# Side-chain replacements in a minibinder against a Pseudomonas HNH endonuclease family protein

A leucine in a loop of the target, approached by both the second and third helices of the binder, was the landmark of this site. The target was an HNH endonuclease family protein from an unclassified Pseudomonas, possibly a single domain of it, and the minibinder had 80 residues. All structures and binding outcomes were computed, and none was measured.

Target sequence: MEHIAPSTEPAARPHGYGTYDETFKGEYLNCLGNYLLLSKPHNCAVGNIPFSEKLATYKHTFQQREIATFVSAGGLWDRDAIQVRHDKIVAALMAEL

Starting binder sequence: MRRVMREVARYIVREAERLTKRLGRNLEDDDLLDIIEGALDYAQRRLGIRLSRREYDYAALLAEDIAIIMAAYLAAKRAQ

Predicted structure:
Amino acid sequence: MEHIAPSTEPAARPHGYGTYDETFKGEYLNCLGNYLLLSKPHNCAVGNIPFSEKLATYKHTFQQREIATFVSAGGLWDRDAIQVRHDKIVAALMAEL
Amino acid sequence: MRRVMREVARYIVREAERLTKRLGRNLEDDDLLDIIEGALDYAQRRLGIRLSRREYDYAALLAEDIAIIMAAYLAAKRAQ
Repeated sequence: MEHIAPSTEPAARPHGYGTYDETFKGEYLNCLGNYLLLSKPHNCAVGNIPFSEKLATYKHTFQQREIATFVSAGGLWDRDAIQVRHDKIVAALMAEL
Repeated sequence: MRRVMREVARYIVREAERLTKRLGRNLEDDDLLDIIEGALDYAQRRLGIRLSRREYDYAALLAEDIAIIMAAYLAAKRAQ
């Protein structure tokens, strides 16, 4: 399963993700708001790259195409983007199940 | 949409459990993507309906999240 913000902070700067402090790593990286399903070839292709490059590949599944709508100010995939997406997912599941 | 998603969820839970047991390994994203497609087809046939594009897209988004949750659950269960 793909972490949109990768579990290991990319070396590139700017990388387009949030600040990798202990809160980001402990509370945001491993939640529904940061998960995405990718085919194995797609997952191998993106790896640990900056968000703008990763986002450009997100065009095949419905989840992938929706990611751009959650970016925070400046187009970042930071804790705010993750939280907004996470809350939307939970609300939708609670409403439909 | 609730009726659709209940059928989708039922299918995903059943098929993910069957597949992980049969394979003896944690499910991969491609396994889950196949199950999701099957779940959407199953729900439409079982209920005798055809989802609009908007309804299908919404159901697919939710199905992906259900599958992720189920995969995490099965992985934790296998680790016990």

That leucine was target Leu37. Beside it, the binder's third helix ran across target Phe62 and Gln63 and a nonpolar patch formed by Ile89, Ala92 and Leu93. The binder's N-terminal end met target Glu96. Each variant was made from, and compared with, the best design up to that point, called the incumbent.

## Leucine 33 to phenylalanine

Replacing leucine 33 with phenylalanine left the binder's predicted hold tighter than that of the starting design. In the second helix, the leucine had touched only target Leu37, whereas the ring also reached Leu38, probably covering more of the loop's nonpolar surface. Binder Arg6 gained a hydrogen bond to the backbone of target Leu97. This variant became the incumbent.

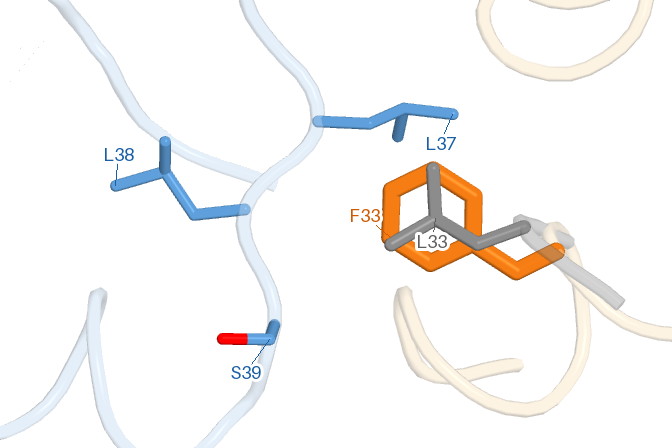
Leucine 33 to phenylalanine beside target Leu37, Leu38 and Ser39, with the old side chain gray, the new one orange and target residues blue. In every panel, a dashed line is a polar contact in that particular model; the text goes by what most predictions agree on, which may be fewer bonds.

## Methionine 5 to histidine and aspartate 65 to isoleucine

Carrying methionine 5 to histidine and aspartate 65 to isoleucine, the binder was predicted to bind far worse than the incumbent. Binder Met5 had rested against target Glu96, while Asp65 had hydrogen-bonded to target Gln63 and touched Ile89. The variant could not be placed reliably on the target, so neither new contacts nor individual blame could be assigned. Both replacements were dropped.

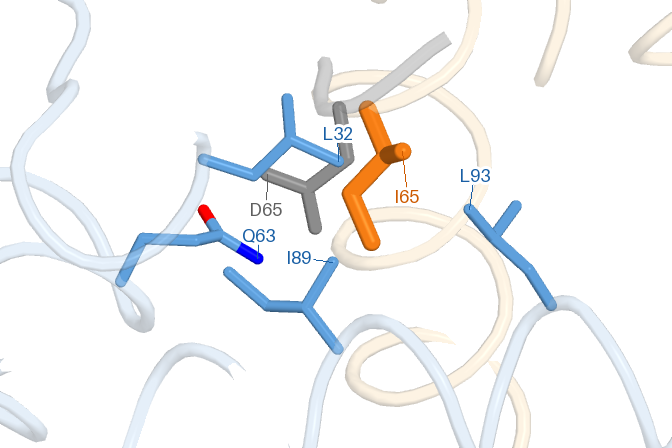
Aspartate 65 to isoleucine, with target Leu32, Gln63, Ile89 and Leu93.

## Aspartate 30 to leucine

Aspartate 30 to leucine seemed to diminish computed affinity sharply and was discarded. In the incumbent, this second-helix aspartate only grazed target Ser39 and Lys40, and the leucine made no lasting contact. Neighboring Asp29 lost its hydrogen bond to target Met1 and its packing against Leu37, and binder Met5 left target Glu96. The damage may therefore have been indirect.

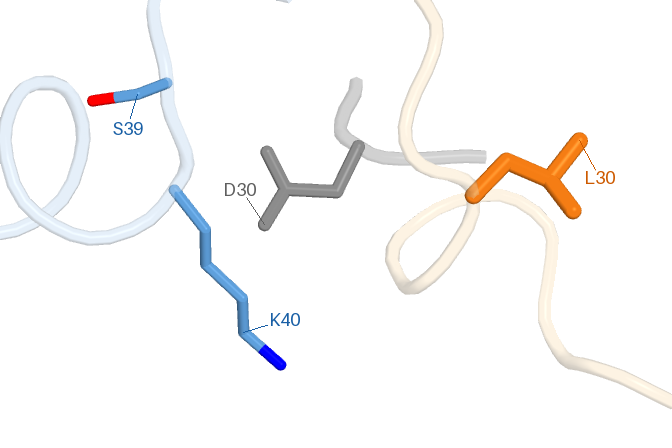
Aspartate 30 to leucine, with target Ser39 and Lys40.

## Glutamate 64 to arginine

Glutamate 64 to arginine left the modelled hold much looser than the incumbent's. Both side chains packed from the third helix against target Leu37 and Gln63, but binder Asp65 lost its hydrogen bond to Gln63. That small difference did not readily explain so large a decline, and the added length or reversed charge may have mattered. Glutamate was retained.

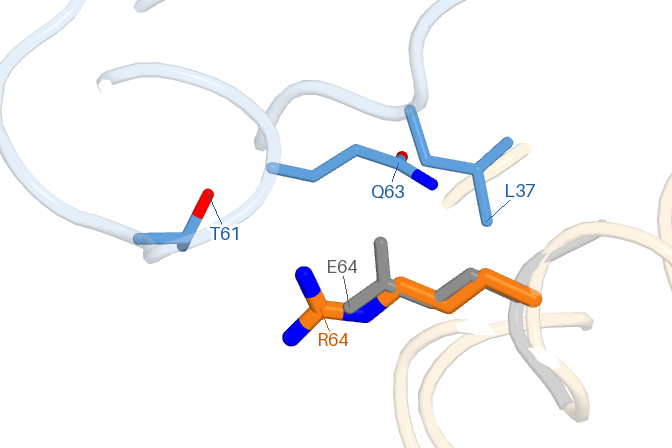
Glutamate 64 to arginine, with target Leu37, Thr61 and Gln63.

## Aspartate 29 to valine

With aspartate 29 changed to valine, the binder was expected to bind worse than the incumbent. The aspartate had hydrogen-bonded to the backbone of target Met1 and Leu38. Valine packed against target Leu37 and Leu38 but had no polar group to offer, suggesting that nonpolar contact could not substitute for those bonds. It was not kept.

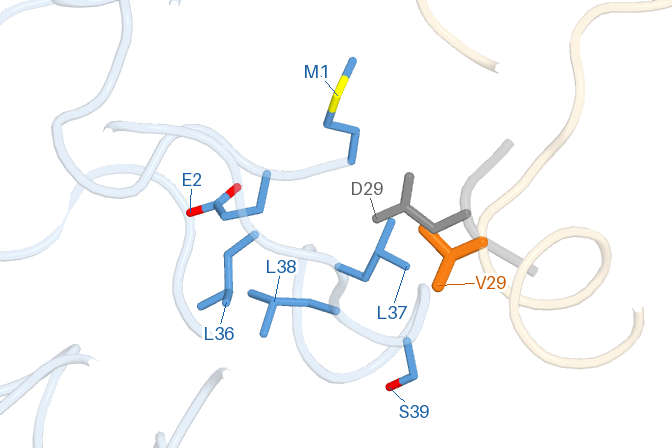
Aspartate 29 to valine, with target Met1, Leu37, Leu38 and their neighbors.

## Leucine 62 to tyrosine and aspartate 65 to serine

Together, leucine 62 to tyrosine and aspartate 65 to serine appeared to reduce predicted affinity greatly, and both were rejected. Tyrosine kept the leucine's contacts with target Leu93 and Glu96 but lost Ala92. Serine touched target Leu93 in place of the aspartate's partners, Gln63 and Ile89. The binder's N-terminal contacts also shifted. The ring may have fitted poorly, although the two effects could not be separated.

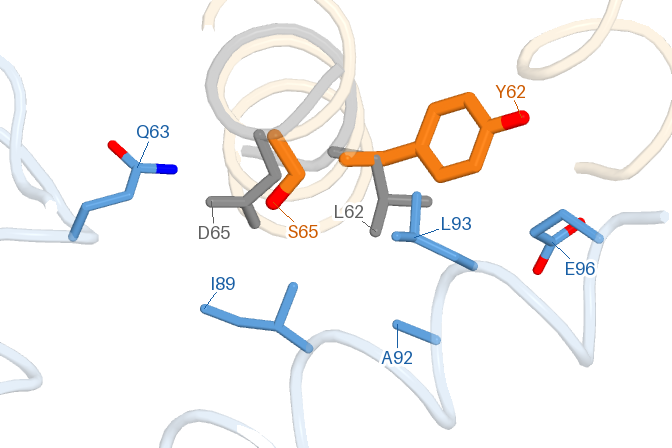
Leucine 62 to tyrosine and aspartate 65 to serine, with target Gln63, Ile89, Ala92, Leu93 and Glu96.

## Threonine 20 to glutamate and alanine 72 to leucine

Threonine 20 to glutamate with alanine 72 to leucine tightened the computed hold relative to the incumbent. Position 20, in the first helix, stayed clear of the target with either residue. At position 72, leucine reached target Met1 and Tyr35, which alanine had not engaged. This added nonpolar packing was a plausible cause, but neither replacement was tested alone. Both were carried forward.

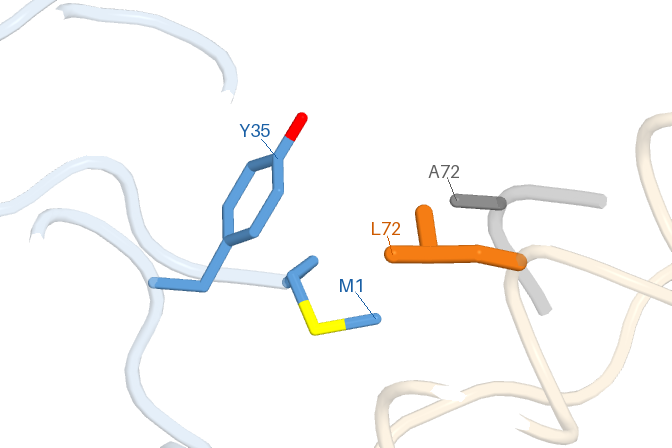
Alanine 72 to leucine, with target Met1 and Tyr35.

## Isoleucine 69 to threonine

Carrying isoleucine 69 to threonine, the binder was modelled as binding worse than the incumbent. The isoleucine had packed against target Leu32, which the smaller, more polar threonine scarcely reached. Binder Ile68 also lost target Leu36, and Leu61 lost Glu66. A full-sized nonpolar side chain apparently suited this part of the third helix, and isoleucine stayed.

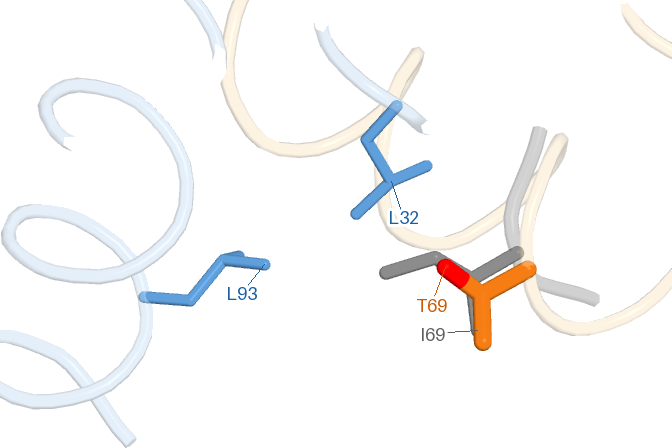
Isoleucine 69 to threonine, with target Leu32 and Leu93.

## Aspartate 29 to glutamate

Aspartate 29 to glutamate seemed to lower predicted affinity and was set aside. Glutamate kept the hydrogen bond to the backbone of target Met1 but exchanged the one to Leu38 for a bond to Asn43. Binder Phe33 lost target Thr61, and Leu61 lost Gln63 and Glu66. With the charge unchanged, the longer side chain was the likely source of the mismatch.

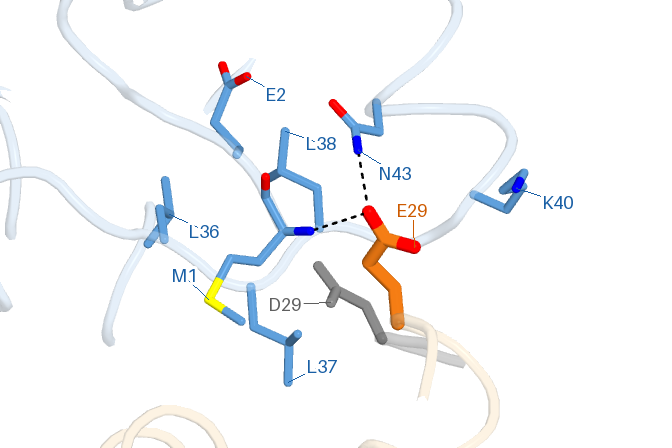
Aspartate 29 to glutamate, with target Met1, Leu37, Leu38, Asn43 and nearby residues.

## Leucine 62 to lysine

Leucine 62 to lysine left the expected hold far looser than the incumbent's. Of the leucine's partners, target Ala92, Leu93 and Glu96, lysine retained only Ala92. Binder Met1, Arg2 and Arg6 also lost contacts with the target's C-terminal end. Although acidic Glu96 lay close by, a positive charge apparently could not compensate for the lost packing. Lysine was rejected.

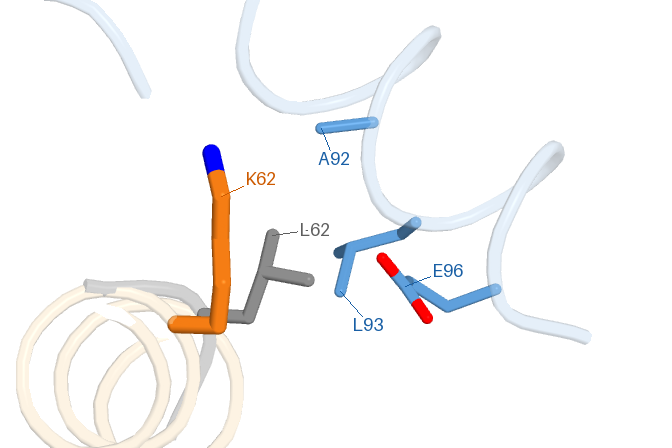
Leucine 62 to lysine, with target Ala92, Leu93 and Glu96.

## Alanine 71 to tryptophan

With alanine 71 changed to tryptophan, the binder was predicted to bind about as well as the incumbent. The large ring packed against target Met1, which alanine had only brushed. However, binder Leu72 lost that same methionine, Leu62 lost target Ala92, and Arg2 lost its backbone bond to Glu96. Gains and losses may have cancelled, and alanine was retained.

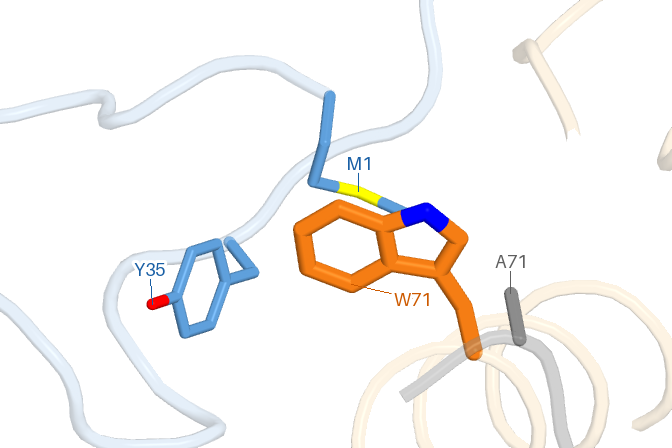
Alanine 71 to tryptophan, with target Met1 and Tyr35.

## Arginine 2 to leucine

Arginine 2 to leucine appeared to diminish modelled affinity and was dropped. Leucine preserved the packing and main-chain hydrogen bond to target Glu96, but not the arginine's bond to the backbone of Ala95. Binder Arg6 also lost its bond to target Leu97, and Leu62 lost Leu93. A positively charged hydrogen-bond donor probably suited this acidic helix end better.

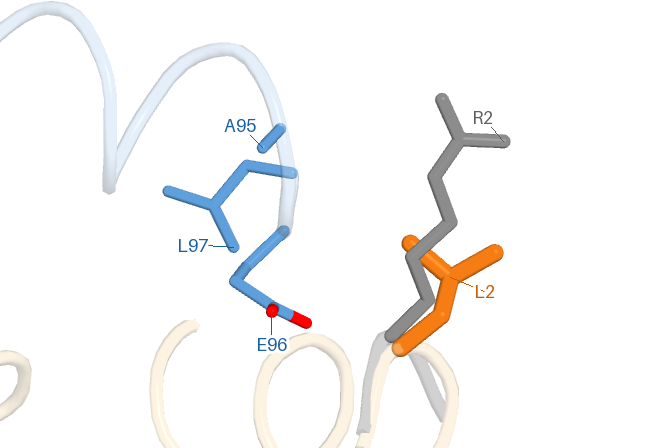
Arginine 2 to leucine, with target Ala95, Glu96 and Leu97.

## Aspartate 29 to glutamine

Aspartate 29 to glutamine loosened the predicted hold greatly relative to the incumbent and was discarded. Glutamine lay against target Met1, Leu37 and Leu38 without forming either of the aspartate's backbone bonds, and binder Phe33 lost target Thr61. Taken with valine and glutamate, this suggested a need for a short carboxylate, although the contacts did not explain why glutamine fared worse than valine.

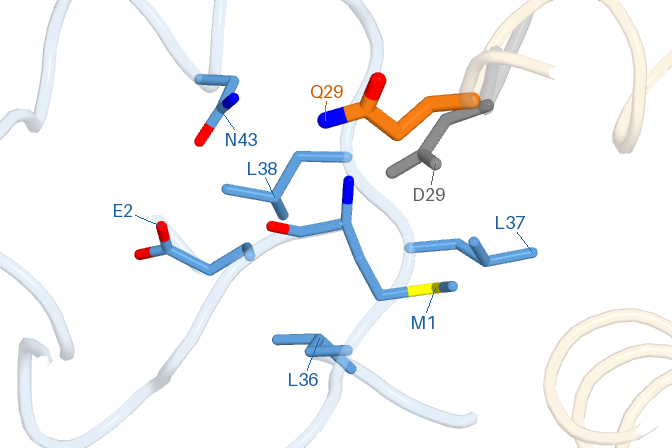
Aspartate 29 to glutamine, with target Met1, Leu37, Leu38, Asn43 and adjacent residues.

## Leucine 72 to isoleucine

Carrying leucine 72 to isoleucine, the binder was computed to bind much like the incumbent. Isoleucine kept the contact with target Tyr35 but not Met1, and binder Leu62 lost target Leu93. Either branched nonpolar side chain thus seemed adequate, and touching the methionine from here appeared dispensable. Leucine remained in place.

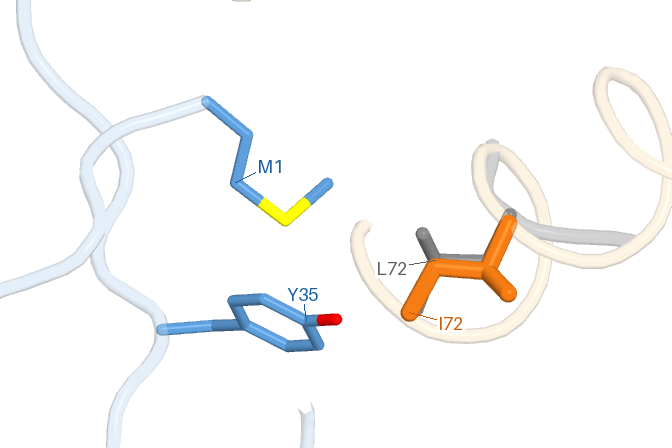
Leucine 72 to isoleucine, with target Met1 and Tyr35.

## Methionine 1 to glutamate

Methionine 1 to glutamate seemed to leave predicted affinity intact. The binder's terminal methionine had packed against target Glu96, whereas glutamate placed a like charge near it, and binder Arg2 lost its backbone bond to that residue. A flexible, solvated chain end may have softened the repulsion. The incumbent was unchanged.

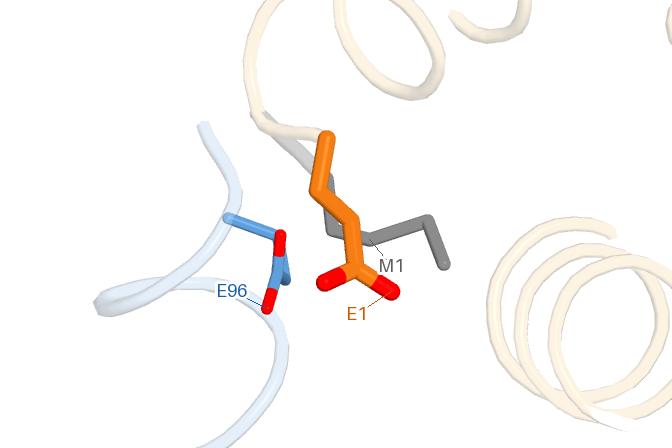
Binder methionine 1 to glutamate, with target Glu96.

## Tyrosine 58 to isoleucine and glutamate 64 to proline

Tyrosine 58 to isoleucine with glutamate 64 to proline left the modelled hold looser than the incumbent's. Isoleucine still touched target Glu96 but lacked the tyrosine's hydrogen bond to it. Proline stayed against target Leu37 and Gln63, lost the glutamate's bond to the Gln63 backbone, and may have strained the third helix. Either replacement could have been responsible, and neither was kept.

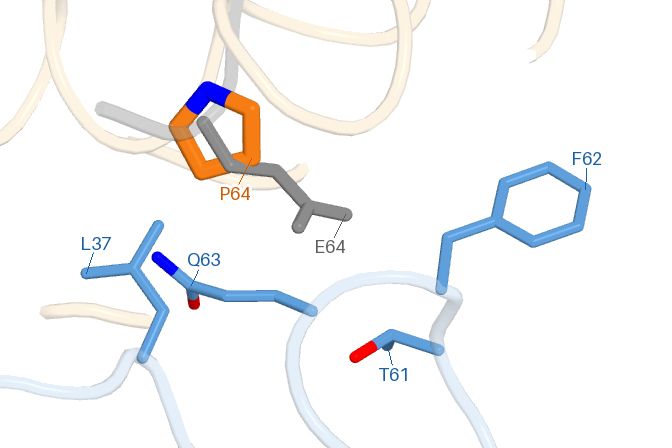
Glutamate 64 to proline, with target Leu37, Thr61, Phe62 and Gln63.

## Aspartate 65 to alanine

With aspartate 65 changed to alanine, the binder was predicted to bind better than the incumbent. Alanine gave up the hydrogen bond to target Gln63 and only lightly touched Leu32, Ile89 and Leu93. Binder Glu64 gained bonds to target Gln63 and the Leu37 backbone, and Tyr58 reached Ala92. Removing a charge from nonpolar surroundings probably helped, and alanine also favors helices. Isoleucine and serine had been tried here only alongside other replacements, so were not directly comparable. This variant became the incumbent.

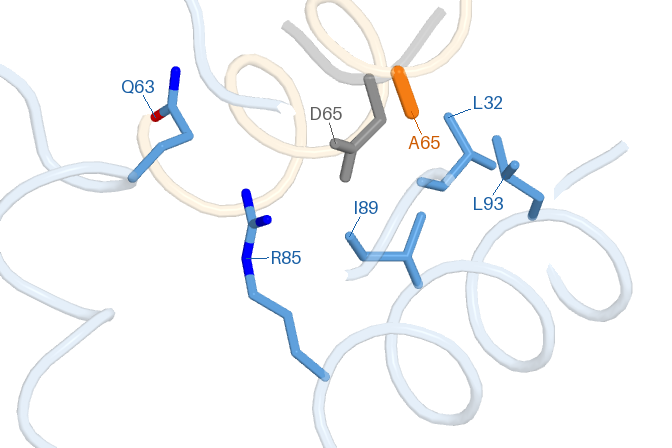
Aspartate 65 to alanine, with target Leu32, Gln63, Arg85, Ile89 and Leu93.

## Leucine 62 to glutamate

Leucine 62 to glutamate appeared to cut computed affinity severely and was rejected. Glutamate touched target Ala92, Leu93 and Glu96, as leucine had, but brought a negative charge close to Glu96. Binder Tyr58 lost hold of that residue, and Ile66 lost target Leu97. Repulsion and partial burial of a carboxylate probably outweighed the new bonds from binder Arg2 to the target backbone.

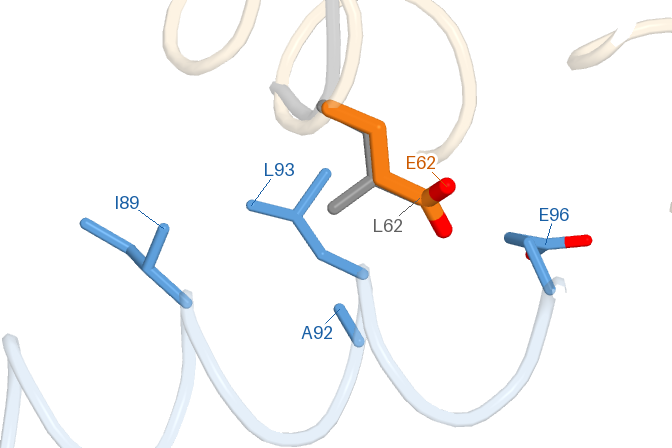
Leucine 62 to glutamate, with target Ile89, Ala92, Leu93 and Glu96.

## Leucine 62 to threonine

Leucine 62 to threonine left the predicted hold looser than the incumbent's. The shorter side chain made only glancing contact with target Ala92 and Leu93 and no longer reached Glu96. The penalty was milder than with lysine or glutamate, suggesting that underfilling this patch cost less than charging it. Leucine was retained.

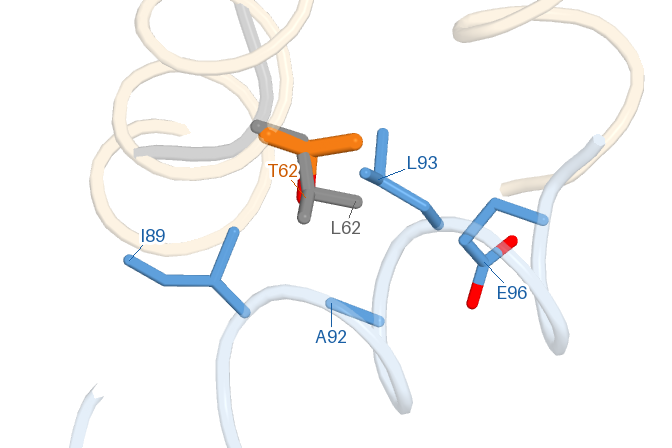
Leucine 62 to threonine, with target Ile89, Ala92, Leu93 and Glu96.

## The resulting design and what the predictions favored

The best design combined threonine 20 to glutamate, leucine 33 to phenylalanine, aspartate 65 to alanine and alanine 72 to leucine. It was predicted to bind far better than the starting design, with a confidently modelled interface, although binder Arg53 lay near the like-charged target Arg65.

Final binder sequence: MRRVMREVARYIVREAERLEKRLGRNLEDDDLFDIIEGALDYAQRRLGIRLSRREYDYAALLAEAIAIIMALYLAAKRAQ

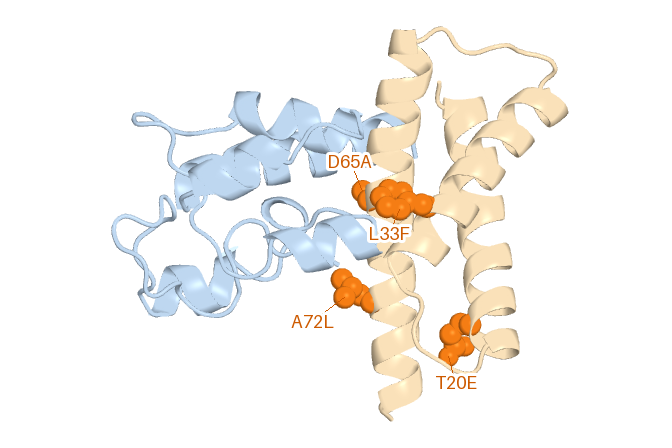
The final complex, with the target pale blue, the binder pale orange and side chains that differ from the start as orange spheres.

Around the target's Leu37 loop, the predictions favored an aromatic ring at binder position 33 and a short carboxylate at 29 to bond with the target backbone. They also favored keeping Asp30, despite its slight contact, and Glu64 beside target Gln63.

Along the third helix, they favored leucine at 62 against target Ala92 and Leu93, a small alanine at 65, isoleucine at 69 against target Leu32, and leucine or isoleucine at 72 beside Tyr35. Near target Glu96, they favored arginine at binder position 2 and, less certainly, tyrosine at 58. Positions 1 and 71 tolerated the replacements tried without benefit.

The changes to avoid, by these predictions, were a charged or smaller polar residue at 62, a longer or uncharged one at 29, leucine at 2 or 30, arginine at 64 and threonine at 69.